Biochemist: The target is a bacterial DUF2188 domain-containing protein: MRKRYFVEWNSNNQKWQLKQEKGSKAIKNFDTKAKAIIYSRNVAKNNAPSQLVIKKKNGKIEKEWTYGNDPYPPKG

The starting nanobody, numbered sequentially along its chain, is: QVQLVESGGGLVQAGGSLRLSCTASGYTSSIVITAWYRQAPGKERELVAAINWDGFTEYADSVKGRFTISRDNTKNTVSLQMDSLKPEDTAVYYCNADVYLRRSPDEYKFWGQGTQVTVSS

Predicted starting complex, target first:
């Protein structure tokens, strides 16, 4: 996937944040994970091909979505 | 400069239903996320459900499958349909709107005055 987005907890400001992979700055901050998720799904969908990864506060992956590049069936 | 007015609260028996409405006025085109929060006596205000401008939704685990958030852009109204109500859903319910200023990562929050929902057993 060419674009990857992450929803992560930032303990420094006690907020959830949306970042692009290897981005140095948060695109947006949120007071709840729920709001971060619904905002970020729209961003990822609008910037397809993309992937959105939701992390738990401990940094482990909780869930993810892929937009755009669905697998093709095998060719005969 | 966003004003929010809630309606639809009241008293209902357990197992019943209520529909809350939140009507926005002012600079409503700048709203990015609308949400319902609730606060029961002695507890912190908690998110119940949220909807973004494109219709994506999320819910608190405690209300999934029972509550539905929806938006009617023609009336600038966001609604919360609450089914299978339980006494533990008793709270003041608040409408919330988040706005992001250009280039700022942080939100401005607007709140309604709240509407009481009481679920008797």
């Amino acid at each position: 996937m060419r674009k990857r987005y992450f929803v992560e907890w930032n303990s420094n400001n006690q907020k959830w944040q949306l970042k692009q992979e290897k981005g140095s700055k948060a695109i947006k901050n949120f007071d709840t994970k729920a709001k971060a998720i619904i905002y970020s799904r729209n961003v990822a969908k609008n910037n397809a091909p993309s992937q959105l990864v939701i992390k738990k506060k401990n940094g482990k992956i909780e869930k993810e979505w892929t937009y755009g590049n669905d697998p093709y069936p095998p060719k005969g | 400069q966003v004003q929010l007015v809630e309606s639809g609260g009241g008293l209902v028996q357990a197992g019943g239903s209520l529909r809350l409405s939140c009507t926005a006025s002012g600079y409503t085109s700048s709203i990015v996320i609308t949400a319902w929060y609730r606060q029961a006596p002695g507890k912190e205000r908690e998110l119940v459900a949220a909807i973004n401008w494109d219709g994506f939704t999320e819910y608190a685990d405690s209300v999934k499958g029972r509550f539905t958030i929806s938006r009617d852009n023609t009336k600038n109204t966001v609604s919360l349909q609450m089914d299978s109500l339980k006494p533990e859903d008793t709270a003041v319910y608040y409408c919330n709107a988040d706005v992001y200023l250009r280039r700022s990562p942080d939100e401005y929050k607007f709140w309604g005055q709240g509407t009481q929902v009481t679920v008797s057993s």

Structural biologist: All structures and effects on binding here are computed, not measured.

Biochemist: I need a binder at least as good as the template, our best design so far. Does Ile33Trp with Phe56Trp and Tyr100Glu clear that bar?

Structural biologist: No, it is predicted to fall far short, with no reliable binding arrangement. The original residues cover target Ile38, Tyr39 and their neighbors. Added bulk or charge may disrupt that packing, but I cannot separate the effects.

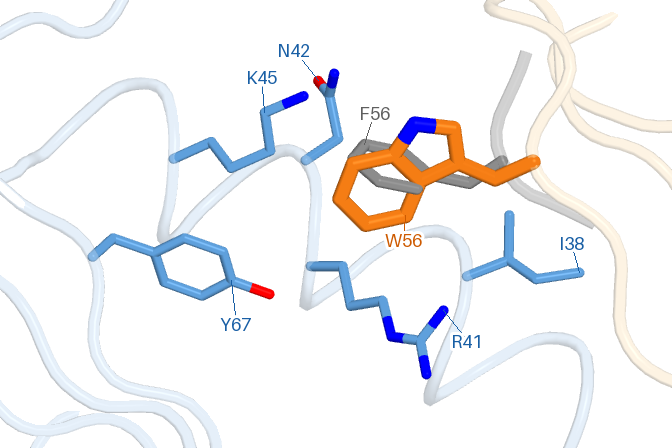
Phe56Trp near target Ile38, Arg41 and Asn42, with the old side chain gray, the new orange and the target blue. Here and below, any dashes link polar atoms that lie close in one sampled model; the text follows the consensus of the predictions, so the two can differ.

Biochemist: How would you describe the impact of Ile33Ser, Glu58Tyr and Asp106Leu?

Structural biologist: Strongly negative, by prediction, and the new contacts are uncertain. Binder Ile33 and Glu58 normally rest against target Ile38, while binder Asp106 hydrogen-bonds to target Asn29. Serine offers less packing surface, and leucine's side chain cannot hydrogen-bond.

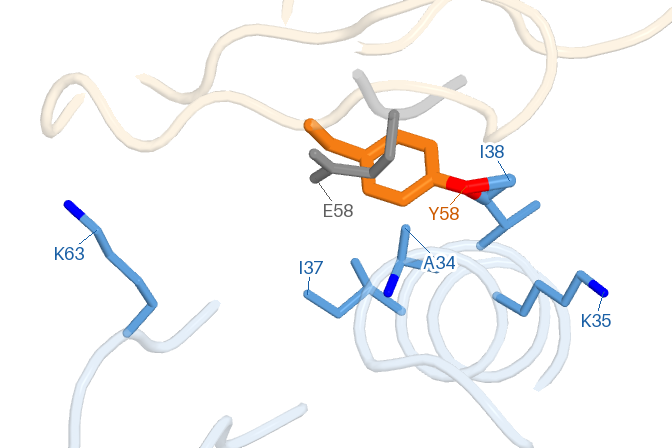
Glu58Tyr beside target Ala34, Ile37 and Ile38.

Biochemist: Claim: the Phe56Tyr candidate and the template bind about equally. True or false?

Structural biologist: False; its predicted binding is far worse. In the binder's CDR2 loop, Phe56 lies against target Ile38, Arg41 and Asn42. Adding just a hydroxyl leaves no convincing complex, suggesting a demanding fit.

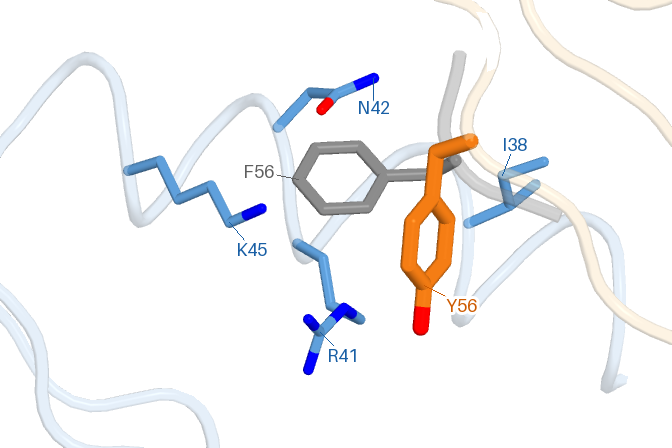
Phe56Tyr beside target Ile38, Arg41 and Asn42.

Biochemist: Does a candidate with Asp54Glu, Pro105Val and Lys109Gly measure up?

Structural biologist: No, it is expected to bind far worse, and its placement is unclear. In the template, Asp54 hydrogen-bonds to target Asn42, Pro105 leans on target Lys28, and Lys109 forms a salt bridge with target Asp31. Glycine cannot keep that bridge, though any of the three could matter.

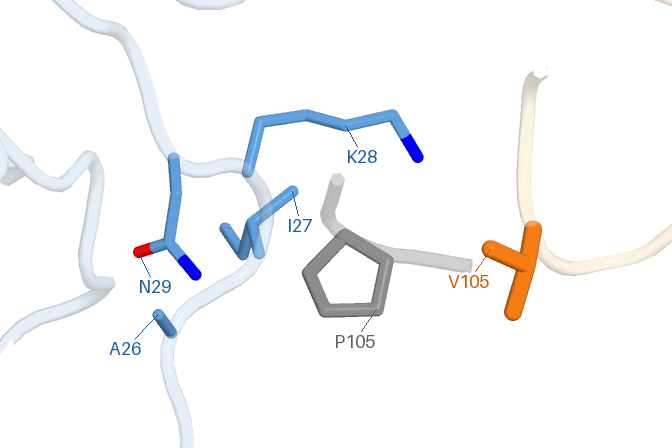
Pro105Val overlaid on the template's pose, near target Lys28 and Asn29.

Biochemist: What is the effect of Phe56Ile?

Structural biologist: A large predicted loss, with no dependable pose. Isoleucine is hydrophobic too, so with tyrosine also faring badly, I infer that the target helix favors a flat, nonpolar ring here.

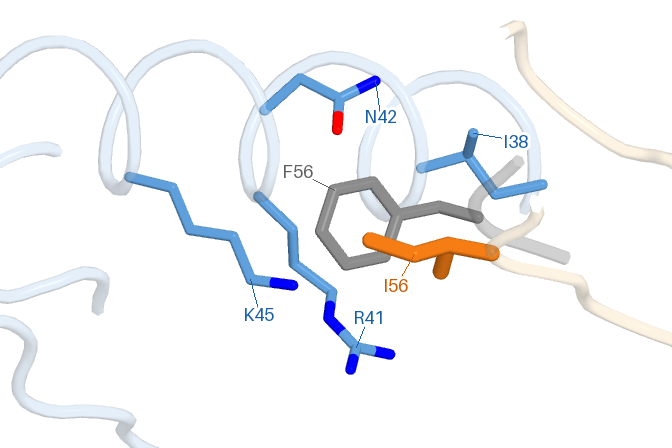
Phe56Ile beside target Ile38, Arg41 and Asn42.

Biochemist: True or false: Leu101Arg leaves binding about the same.

Structural biologist: False; predicted binding improves, and this becomes the template. Neither residue at this CDR3 position steadily touches the target. An unfavorable approach between binder Lys109 and target Lys35 disappears, but no direct contact explains the gain.

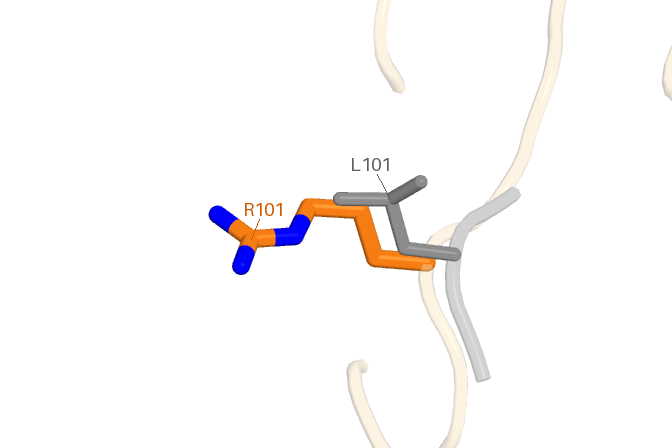
Leu101Arg, with no target residue close enough to draw.

Biochemist: Does adding Asn52Thr, Asp54Ser and Phe56Ile at least match the new template?

Structural biologist: No, computed binding is far weaker, with the interface unresolved. Binder Asn52 hydrogen-bonds to the backbone of target Ile38, and binder Asp54 to target Asn42. Shorter side chains may not reach, and Phe56Ile is already costly alone.

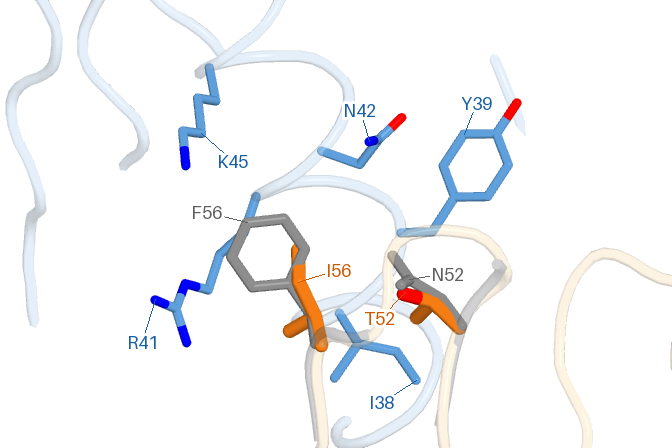
Phe56Ile and Asn52Thr overlaid on the template's pose, near target Ile38 and Asn42.

Biochemist: How does Asp106Asn affect binding?

Structural biologist: Very negatively, the prediction says, leaving no trustworthy pose. Binder Asp106 hydrogen-bonds to target Asn29, which asparagine could also do, so that contact does not explain the loss.

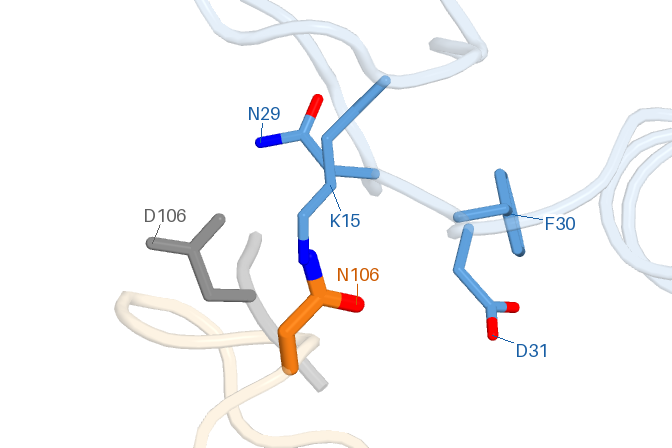
Asp106Asn overlaid on the template's pose, near target Lys15 and Asn29.

Biochemist: Claim: Arg102Pro, Asp106Asn and Glu107Pro together make little difference. True?

Structural biologist: False; this candidate is predicted to bind better and becomes the template. Binder Pro102 gains a backbone hydrogen bond to target Lys28, and binder Asn106 keeps the bond to target Asn29. Replacing Glu107 sacrifices a salt bridge with target Lys15 but removes a negative charge near target Asp31. Since Asp106Asn alone fares badly, the prolines may compensate by shaping the loop, though neither is tested separately.

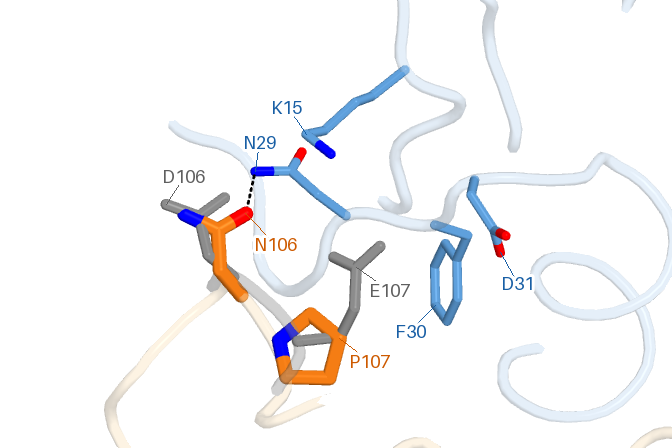
Glu107Pro and Asp106Asn near target Lys15, Asn29 and Asp31.

Biochemist: Is a candidate with Asn52Ser, Phe56Leu and Asp98Val at least as good as that?

Structural biologist: No, modelled binding drops sharply, and no clear arrangement emerges. It alters two contacts with target Ile38 and removes the charge that pairs binder Asp98 with target Lys35. Each might contribute.

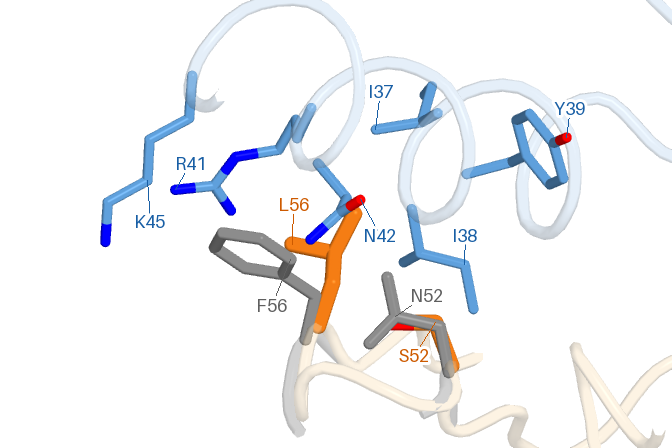
Phe56Leu and Asn52Ser overlaid on the template's pose, near target Ile38 and Arg41.

Biochemist: What impact do Ala50Ser, Thr57Ser and Tyr100Trp have?

Structural biologist: A strongly negative one is expected, with the new contacts unknown. Binder Ala50 and Thr57 only graze the target, whereas Tyr100 nestles against target Lys28, Phe30 and Tyr39 and hydrogen-bonds to the target's Asn29 backbone. Tryptophan may fit poorly there, but the serines cannot be ruled out.

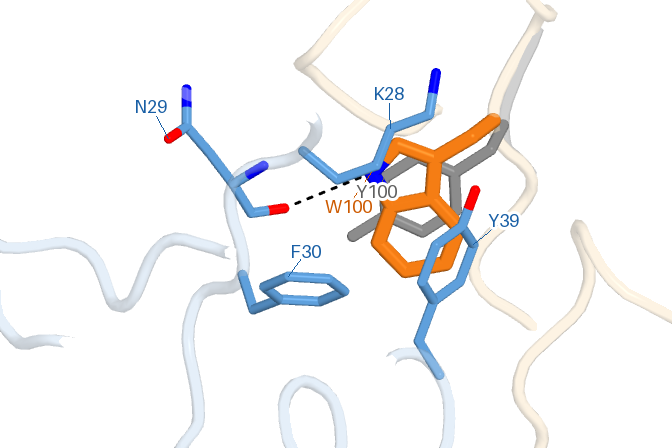
Tyr100Trp among target Lys28, Asn29, Phe30 and Tyr39.

Biochemist: Suppose I say Asp98Trp binds about as well as the template. True or false?

Structural biologist: False; it is computed to bind far worse and cannot be placed reliably. A bulky neutral ring replaces the carboxylate paired with target Lys35, so lost attraction, crowding or both are plausible.

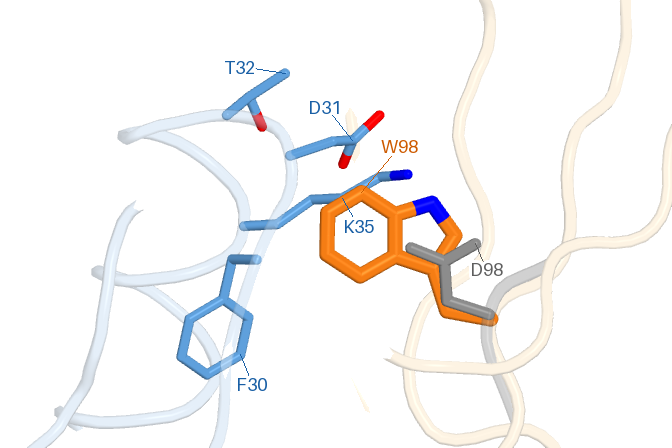
Asp98Trp overlaid on the template's pose, near target Asp31 and Lys35.

Biochemist: Do Ile51Val, Asp98Leu and Asn106Arg together clear the bar?

Structural biologist: No, they miss it widely in the prediction, without a settled pose. Binder Ile51 only brushes target Ile38. Losing the salt bridge to target Lys35, or disturbing the hydrogen bond to target Asn29, seems a likelier cause.

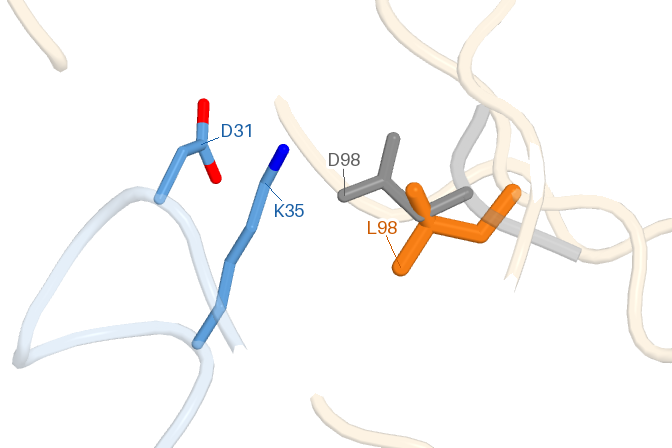
Asp98Leu overlaid on the template's pose, near target Asp31 and Lys35.

Biochemist: How would you rate Ile51Thr, Asn52Trp and Tyr100Arg?

Structural biologist: Very unfavorable for predicted binding, with the geometry in doubt. Tryptophan may crowd target Ile38 where the small asparagine fits, and arginine could bring positive charge near target Lys28. No single cause is established.

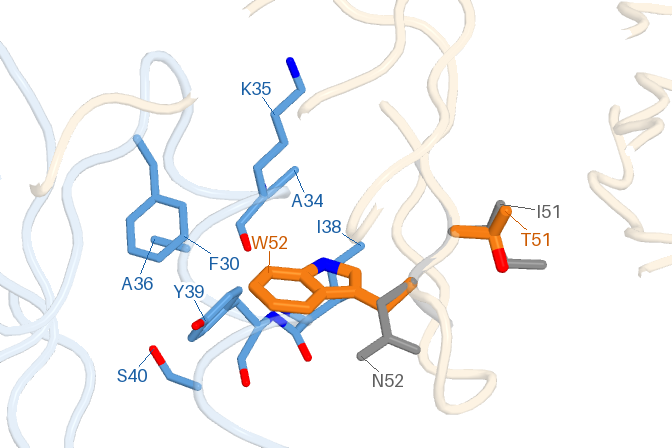
Asn52Trp and Ile51Thr overlaid on the template's pose, near target Lys35, Ile38 and Tyr39.

Biochemist: Claim: the Arg101Gln candidate and the template bind about equally. True or false?

Structural biologist: True, as predicted, and the template stays. Binder Arg101 now makes a backbone hydrogen bond to target Lys28, and glutamine preserves it, so the positive charge appears dispensable here.

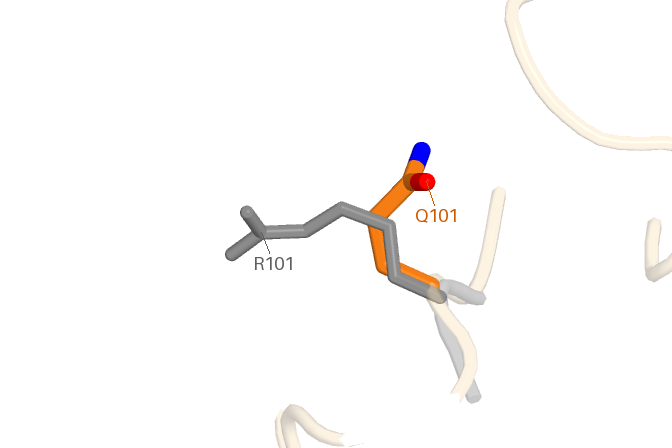
Arg101Gln, with no target residue near enough to show.

Biochemist: Does Ile31Leu with Pro105Glu and Pro107Ala reach the template's level?

Structural biologist: Yes, expected binding is about equal, though the substitutions are not carried forward. Binder Leu31 touches target Tyr39 less than isoleucine does, while binder Asn106 gains a hydrogen bond to target Lys15. Binder Glu105 retains the backbone-to-backbone bond with target Asn29, which may explain the tolerance.

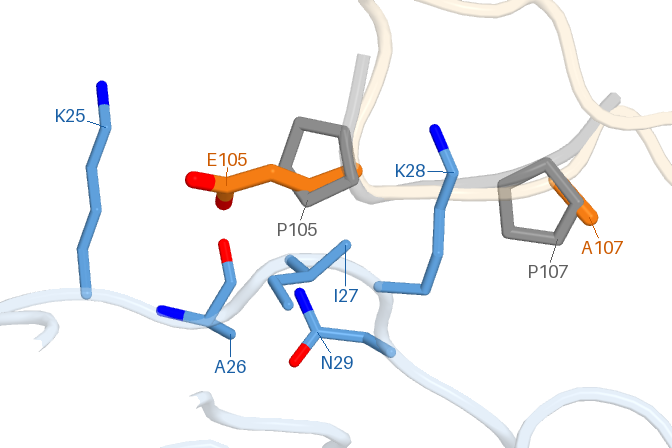
Pro105Glu and Pro107Ala with target Ile27, Lys28 and Asn29.

Biochemist: Which design is best overall?

Structural biologist: The one carrying Leu101Arg, Arg102Pro, Asp106Asn and Glu107Pro, predicted to bind far better than the start, with a confidently modelled interface: QVQLVESGGGLVQAGGSLRLSCTASGYTSSIVITAWYRQAPGKERELVAAINWDGFTEYADSVKGRFTISRDNTKNTVSLQMDSLKPEDTAVYYCNADVYRPRSPNPYKFWGQGTQVTVSS

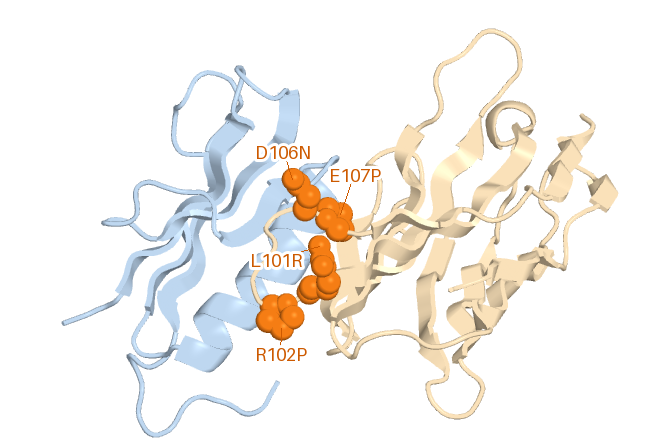
The final complex, with the target pale blue, the binder pale orange and the side chains changed from the start as orange spheres.

Biochemist: So what does this target want from a binder?

Structural biologist: Along the target helix, the predictions favor hydrophobic packing from binder Ile33, Trp53 and especially Phe56, with compact hydrogen-bonding residues at 52 and 54. They favor an acidic Asp98 facing target Lys35, supported by binder Tyr37 and Asn96, and a positive Lys109 facing target Asp31. Binder Tyr100 supplies an aromatic ring between the target's helix and strand. Of these, only positions 56 and 98 are tested singly.

The predicted gains come in CDR3, where backbone hydrogen bonds to target Lys28 and Asn29 leave some freedom at binder positions 101, 105 and 107. The predictions argue against replacing Phe56, putting hydrophobic residues at 98, or introducing Asn106 without the accompanying loop substitutions.